# Reading a Nanobody Interface Step by Step

## The target and its site

The target is an antitoxin Xre/MbcA/ParS-like toxin-binding domain-containing protein from Pseudomonadota, and the chain used here may be only one domain of it.

Target sequence: MKRGQLICHCFLREALRAIRAAADQCGDLDRALFWYRNEPLPPFGYKTAEQLVSDGRTDDLLRYIASLETGAAG

The site is mostly helical. Its helices supply Ala22, Gln25, Cys26, Asp30, Arg31, Ala32, Phe34, Trp35, Arg37 and Asn38, while loops add Asp28, Glu39, Pro40, Tyr46, Leu68 and Thr70. It therefore offers greasy and aromatic surface (Phe34, Trp35, Leu68) beside charged groups (Asp30, Arg31, Glu39).

The binder is a nanobody, a single antibody domain that reaches its target mainly through three loops, CDR1 to CDR3. Numbering runs sequentially along each chain and follows no antibody scheme.

Starting binder sequence: QVQLQESGGGLVQPGGSLRLSCAASGDISRYSAMGWYRQSPGKQRELVATINSLGVTSHVYSVKGRFTISRENAKNAWYLQMNSLKPEDTGVYYCHALRGLREDSWGQGTQVTVSS

Predicted complex (target, then binder):
Amino acid sequence: MKRGQLICHCFLREALRAIRAAADQCGDLDRALFWYRNEPLPPFGYKTAEQLVSDGRTDDLLRYIASLETGAAG
Amino acid sequence: QVQLQESGGGLVQPGGSLRLSCAASGDISRYSAMGWYRQSPGKQRELVATINSLGVTSHVYSVKGRFTISRENAKNAWYLQMNSLKPEDTGVYYCHALRGLREDSWGQGTQVTVSS
């Protein structure tokens, strides 16, 4: 009932930004969603993307996602 | 190409148990996360449980307390222990694993049937 409505506004918008960026990288929305919730990210102490968004670190996450495109992974 | 192969499905009575295995053709330490999915007749495929490379697990509400996902690096496999099985658990169970954002693998599925 009280589902963190203030958090829901910021969380939903920020989550969509991150999920869209991941989907753009891989071309598959379902994989991006799975990655978003489950992939531990070593540069962030193995937090997931979802956890970074919850922590208010969406801009850091988006920079990381962008770095994957520039060939850091090969 | 890396392939995943499920095993351990079968026919079981309600209340019974099964243990599904997912074996990988490559080293499972390369996968950052994996999940078990199931598809019941006439329904869409749904996520059941996940485990990541740190051993953090999650389970959907309908299976919490009954199913346990695990991994065993020494045997290069992931498992789904299914206890207190119900007829509604019937379906084809698939394993799925990520190797980063750009690569994933799916198994071919194993049938689980819970019927008296």

In the starting model, binder Leu98 and Leu101 in CDR3 cover much of the greasy surface, and binder Asp104 forms a salt bridge with target Arg31. Binder Thr50 and Leu54 in CDR2 reach target Asn38 and Pro40 respectively.

Every structure and every verdict on binding below is a computed prediction, with no laboratory measurement behind it. Each step alters the parent sequence, meaning the best design so far, and is compared with it.

## 1. T50V, N52D and L101M

The T50V, N52D and L101M mutation is predicted to compromise affinity for the target severely. In the parent sequence, CDR2 residue Thr50 packs against target Phe34 and Asn38 and hydrogen-bonds to Asn38. Its neighbor Asn52 touches target Pro40, and CDR3 residue Leu101 nestles among target Ala22, Gln25, Cys26, Trp35 and Leu68. With all three swaps, the model finds no reliable placement. Valine has no hydroxyl to keep the bond to Asn38, which may contribute, but the swaps cannot be separated. The parent sequence stays unchanged.

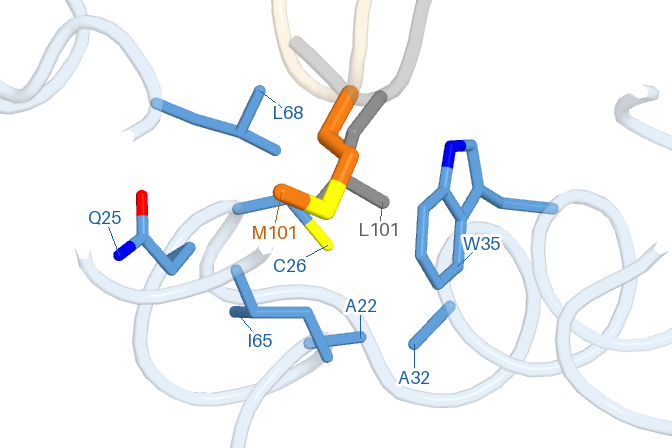
L101M beside target residues including Gln25, Cys26, Trp35 and Leu68, with the old side chain gray, the new one orange and the target's residues blue. Dashes in these pictures mark polar contacts in a single prediction; the text goes by what most predictions agree on, which may be fewer bonds.

## 2. G100Q, L101W and R102T

It is through G100Q, L101W and R102T that the binder is modified, and its predicted affinity for the target falls steeply. All three positions lie in CDR3. Gly100 only grazes target Trp35 and Glu39, and Leu101 fills the greasy patch described above. Arg102 hydrogen-bonds to target Gln25, while its backbone bonds to target Arg31. The altered loop yields no dependable pose. Tryptophan is much bulkier than leucine and may not fit among the same neighbors, though the blame could lie with any of the three. The parent sequence is kept.

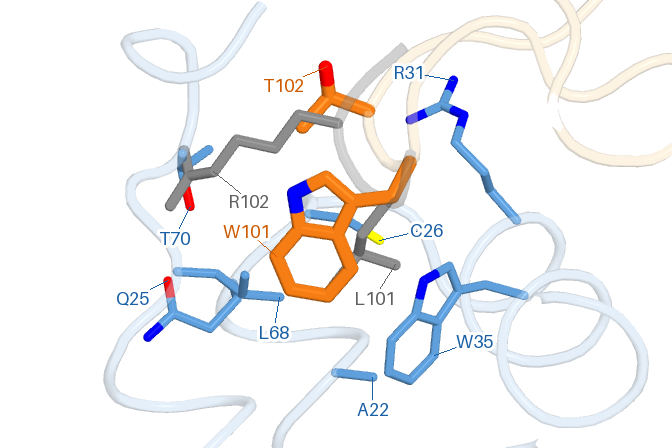
L101W and R102T near target residues including Gln25, Arg31, Trp35 and Leu68.

## 3. N52T, L54D and L98G

Under N52T, L54D and L98G, the predicted affinity of this binder moves sharply downward. Two swaps are in CDR2, where Asn52 packs against target Pro40 and Leu54 against target Pro40 and Tyr46. The third is in CDR3, where Leu98 lies against target Arg31, Phe34 and Trp35. The modelled complex loses its defined arrangement. Glycine has no side chain with which to cover Phe34 and Trp35, a probable part of the cost, but the trio was only tried together. Nothing is carried forward.

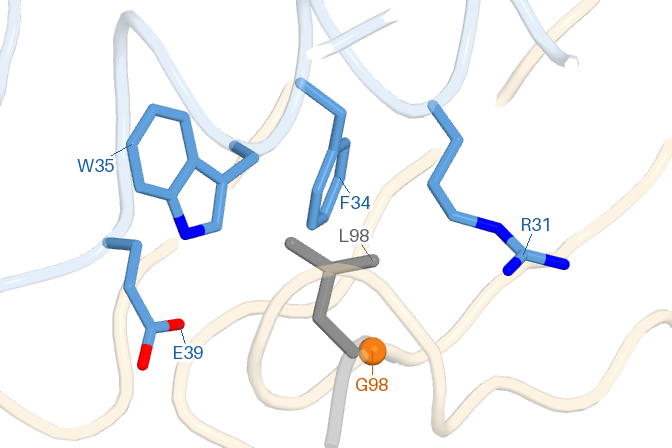
L98G facing target Arg31, Phe34, Trp35 and Glu39.

## 4. L101P

As long as L101P is included, the binder is expected to underperform the parent sequence by a wide margin. This swap stands alone, so the effect belongs to position 101. The leucine there packs on target Ala22, Gln25, Cys26, Trp35 and Leu68; with proline, no trustworthy pose emerges. Proline's ring stiffens the backbone, which probably disturbs the shape of CDR3. The leucine remains in the parent sequence.

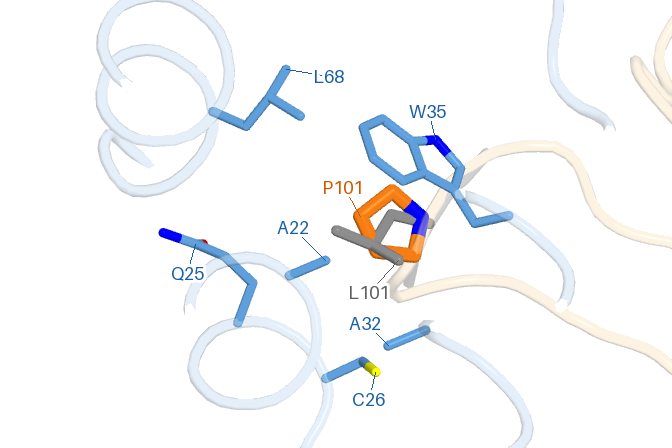
L101P among target residues including Ala22, Cys26, Trp35 and Leu68.

## 5. G35R

Put simply, G35R is predicted to make this binder stick to the target far less tightly. Gly35, at the end of CDR1, makes only slight contact with target Phe34. Replacing it with arginine leaves the model without a convincing way to dock the two proteins. The likely reason is size: a long, charged side chain appears where there was none. The glycine is retained.

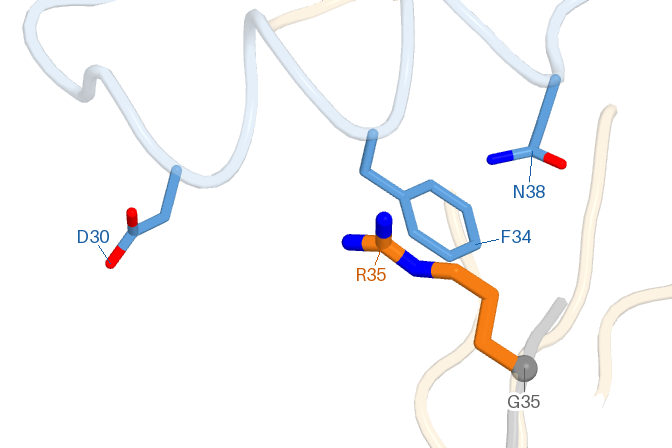
G35R laid onto the earlier design's pose, near target Asp30, Phe34 and Asn38.

## 6. R102Y

What R102Y does to predicted binding is strengthen it. In CDR3, Arg102 hydrogen-bonds to target Gln25, and its backbone bonds to target Arg31. Tyr102 preserves both interactions and also packs on target Gln25, Cys26 and Leu68. Elsewhere, binder Leu54 loses its contact with target Tyr46. The gain plausibly comes from the aromatic ring, which covers greasy surface that arginine left alone. Tyr102 joins the parent sequence.

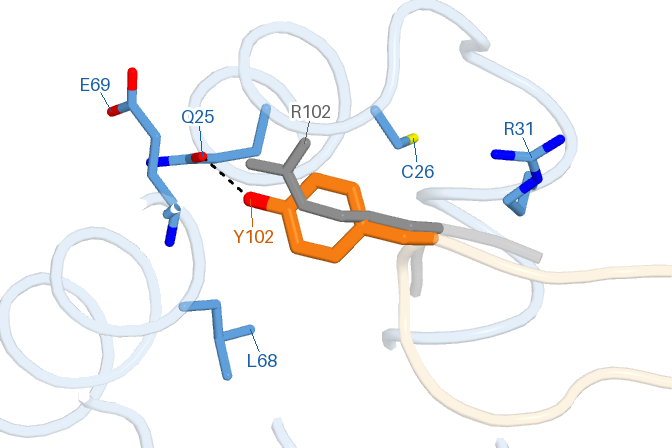
R102Y beside target Gln25, Cys26, Arg31, Leu68 and Glu69.

## 7. R30S, Y31F and G100R

The R30S, Y31F and G100R mutation is predicted to boost affinity for the target. Positions 30 and 31, in CDR1, have no steady target contact before or after. In CDR3, Gly100 grazes target Trp35 and Glu39, whereas Arg100 grazes Glu39 alone. The clearer changes are at unaltered residues: binder Ser32 now packs on target Glu39, and the backbone of binder Leu101 hydrogen-bonds to target Arg31. These may account for the improvement, but no single swap can claim it. All three enter the parent sequence.

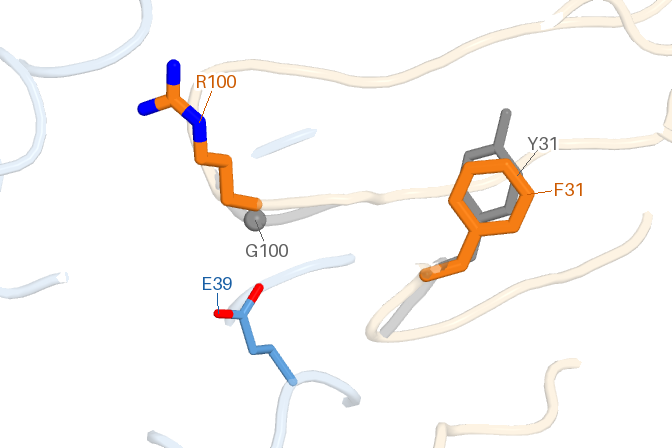
Y31F and G100R, shown with target Glu39.

## 8. T50S

It is through T50S that the binder is modified, and its predicted affinity for the target rises. In CDR2, Thr50 packs on target Phe34 and Asn38 and hydrogen-bonds to Asn38. Ser50 keeps the hydrogen bond and the Phe34 contact but gives up its packing on Asn38. Serine is smaller yet still carries a hydroxyl, which fits the surviving bond. The contacts do not show why the smaller residue should do better. Ser50 is carried forward.

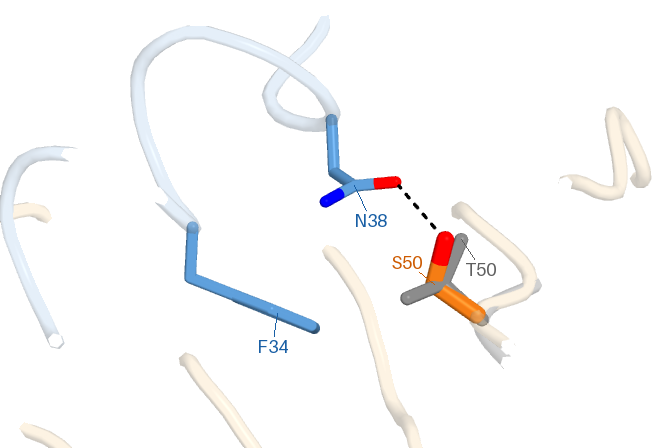
T50S facing target Phe34 and Asn38.

## 9. S53V

Under S53V, the predicted affinity of this binder moves downward. Ser53, in CDR2, just grazes target Pro40, while Val53 packs fully against it. A greasy side chain meeting a proline would normally look favorable, so the listed contacts do not explain the loss. An added contact is evidently no guarantee of a better predicted interface. Ser53 stays in the parent sequence.

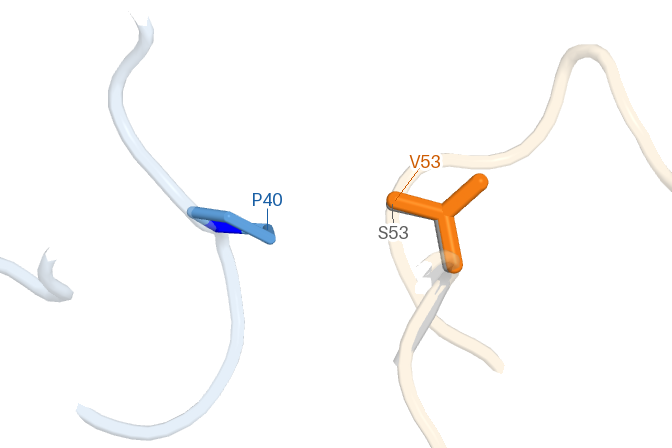
S53V next to target Pro40.

## 10. S32R, G35E and R100H

As long as S32R, G35E and R100H are included, the binder is expected to fall far behind the parent sequence. In CDR1, Ser32 hydrogen-bonds to and packs on target Glu39, and Gly35 lightly touches target Phe34. In CDR3, Arg100 skims target Arg31 and Glu39. Once all three change, the binder has no well-defined position on the target. Glutamate, like the arginine of step 5, puts bulk at position 35 and may be poorly tolerated for that reason, but the other swaps could matter too. None is kept.

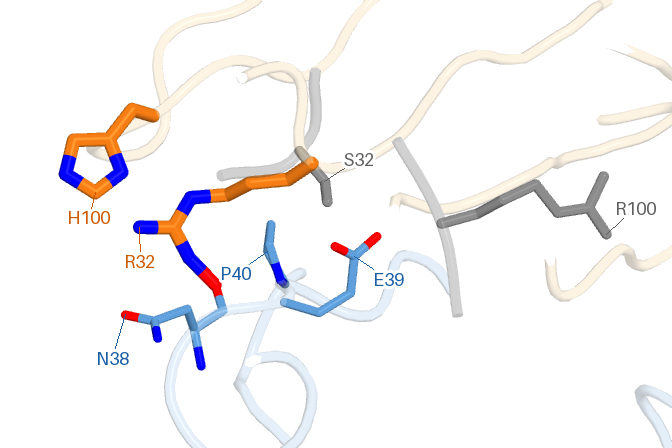
S32R and R100H near target Asn38, Glu39 and Pro40.

## 11. N52D, R99L and R100L

Put simply, N52D, R99L and R100L are predicted to make this binder stick to the target much less tightly. By now the side chain of CDR2 residue Asn52 hydrogen-bonds to the backbone of target Asn38 as well as packing on target Pro40. In CDR3, Arg99 grazes target Glu39, and Arg100 grazes target Arg31 and Glu39. The triple variant gives no credible docked structure. Aspartate replaces a neutral side chain with a negative one, which may suit this spot less well, but the three effects remain entangled. The parent sequence does not change.

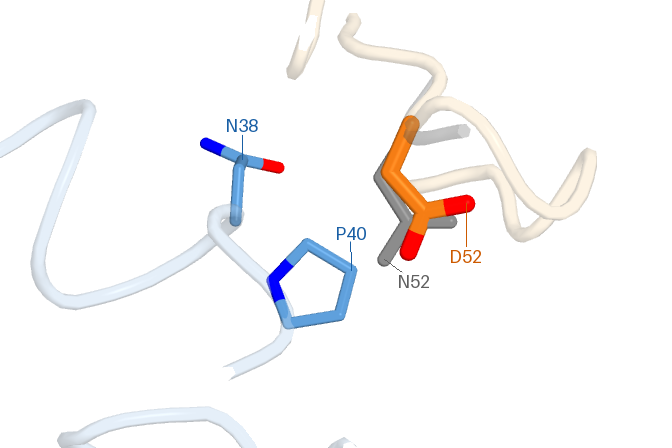
N52D laid onto the earlier design's pose, near target Asn38 and Pro40.

## 12. S32D, M34D and D104L

What S32D, M34D and D104L do to predicted binding is weaken it drastically. In CDR1, Ser32 bonds to target Glu39, and Met34 brushes target Phe34. In CDR3, Asp104 forms a salt bridge with target Arg31 and packs on it, despite lying close to the like-charged target Asp28. The variant leaves the interface unresolved. Leucine carries no charge and cannot maintain the salt bridge, one likely cause among several possible ones. All three swaps are dropped.

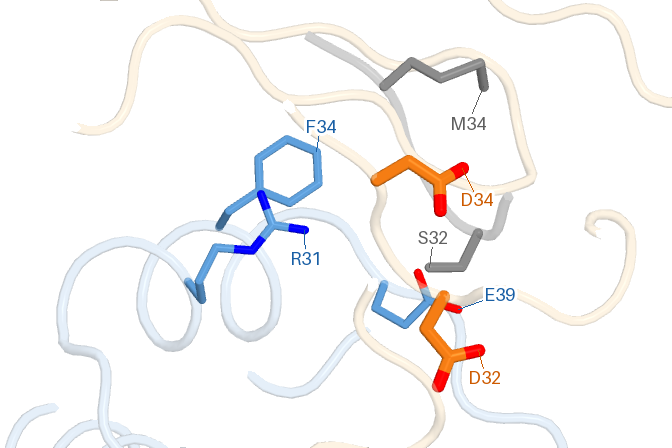
S32D and M34D near target Arg31, Phe34 and Glu39.

## 13. D104S

The D104S mutation is predicted to compromise affinity for the target severely. Here position 104 changes by itself. Ser104 still packs on target Arg31 and hydrogen-bonds to it, but the salt bridge is gone. It also removes the like charge near target Asp28, which brings no visible benefit. The probable lesson is that a neutral hydrogen bond cannot replace the attraction between opposite charges here. Asp104 is retained.

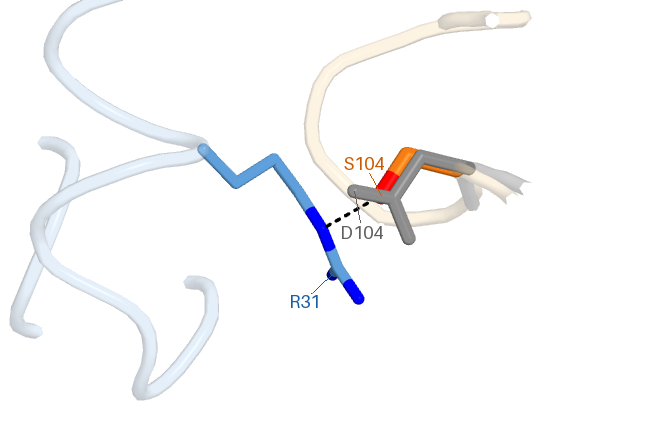
D104S facing target Arg31.

## 14. G35H

It is through G35H that the binder is modified, and its predicted affinity for the target falls steeply. The CDR1 glycine makes only a faint contact with target Phe34, and with histidine in its place the model cannot settle on a pose. As with arginine in step 5, added bulk is the simplest explanation. Gly35 remains in the parent sequence.

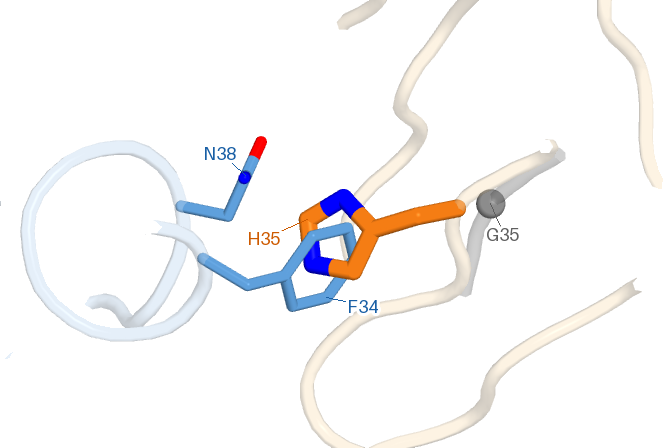
G35H laid onto the earlier design's pose, near target Phe34 and Asn38.

## 15. V56T

Under V56T, the predicted affinity of this binder does not move appreciably. Val56, in CDR2, has no steady contact with the target, and neither does Thr56. The model does lose a salt bridge between binder Arg45, in the framework, and target Asp30, yet the overall prediction hardly registers it. A change away from the interface may simply have little direct effect. The swap is not carried forward on its own.

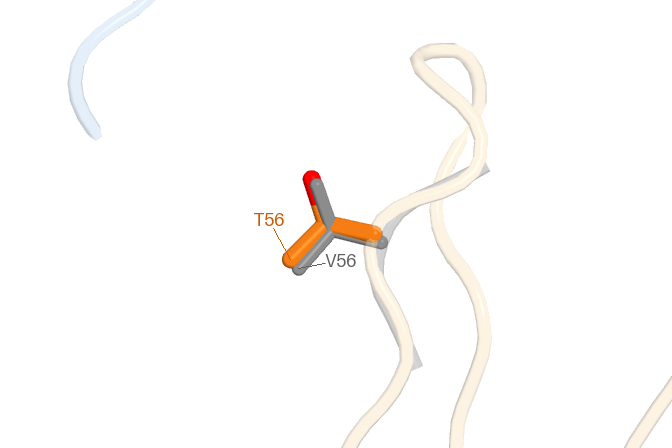
V56T, with no target residue close enough to be drawn.

## 16. V56T, R100S and Y102F

As long as V56T, R100S and Y102F are included, the binder is expected to outbind the parent sequence. Thr56 again has no steady contact. In CDR3, Arg100 grazes target Arg31 and Glu39, while Ser100 grazes Arg31 and Trp35. Tyr102 hydrogen-bonds to target Gln25 and to the backbone of target Leu68; Phe102 loses both bonds but packs on target Gln25, Cys26, Leu68 and Thr70. Binder Ser32 also stops packing on target Glu39. Greasy packing may outweigh the lost bonds, though the gain cannot be assigned to one swap. All three are accepted.

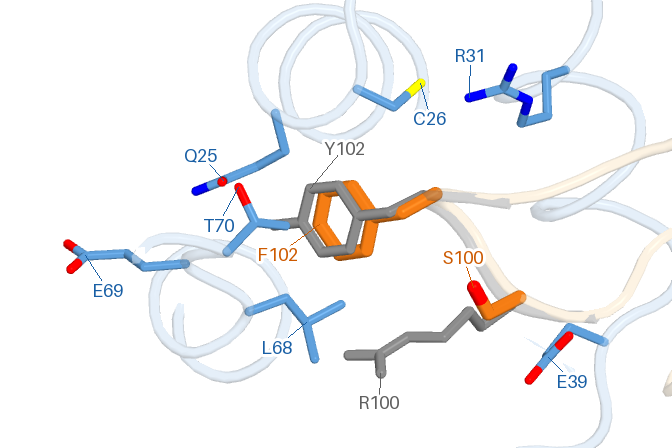
R100S and Y102F near target residues including Gln25, Cys26, Arg31, Leu68 and Thr70.

## The resulting design

The sequence from step 16 is the best of the series, and its predicted affinity is far better than that of the starting binder. The model is confident in its interface, which includes the salt bridge between binder Arg45 and target Asp30.

Final binder sequence: QVQLQESGGGLVQPGGSLRLSCAASGDISSFSAMGWYRQSPGKQRELVASINSLGTTSHVYSVKGRFTISRENAKNAWYLQMNSLKPEDTGVYYCHALRSLFEDSWGQGTQVTVSS

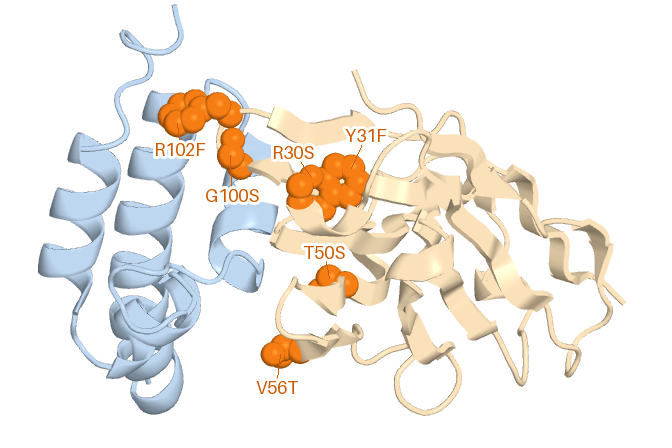
The whole final complex, with the target pale blue, the binder pale orange and the side chains that differ from the start as orange spheres.

## What this target wants from a binder

The predictions favor a greasy CDR3 with one well-placed negative charge. Leu98 and Leu101 cover target Phe34, Trp35 and their neighbors. Proline at 101 fails alone, while methionine and tryptophan there, like glycine at 98, fail only in company. Position 102 favors an aromatic residue: tyrosine improves on arginine by itself, and phenylalanine appears in a further improved set. Asp104 should keep its charge opposite target Arg31, since serine alone is not enough.

CDR2 needs small, polar side chains near target Asn38. Serine at 50 does better than threonine, and both can hydrogen-bond there. Asn52 is best left alone, although its replacements were tested only within groups. Valine at 53 is unfavorable despite its extra contact.

In CDR1, position 35 should remain glycine, as both arginine and histidine fail there individually. Ser32 bonds to target Glu39, and its replacements occur only in failing groups, so keeping it is prudent rather than proven. Position 56 tolerates change, and position 100 accepts arginine or serine within improved sets. Above all, the predictions advise against adding bulk at Gly35, removing the charge at Asp104 or disturbing Leu101.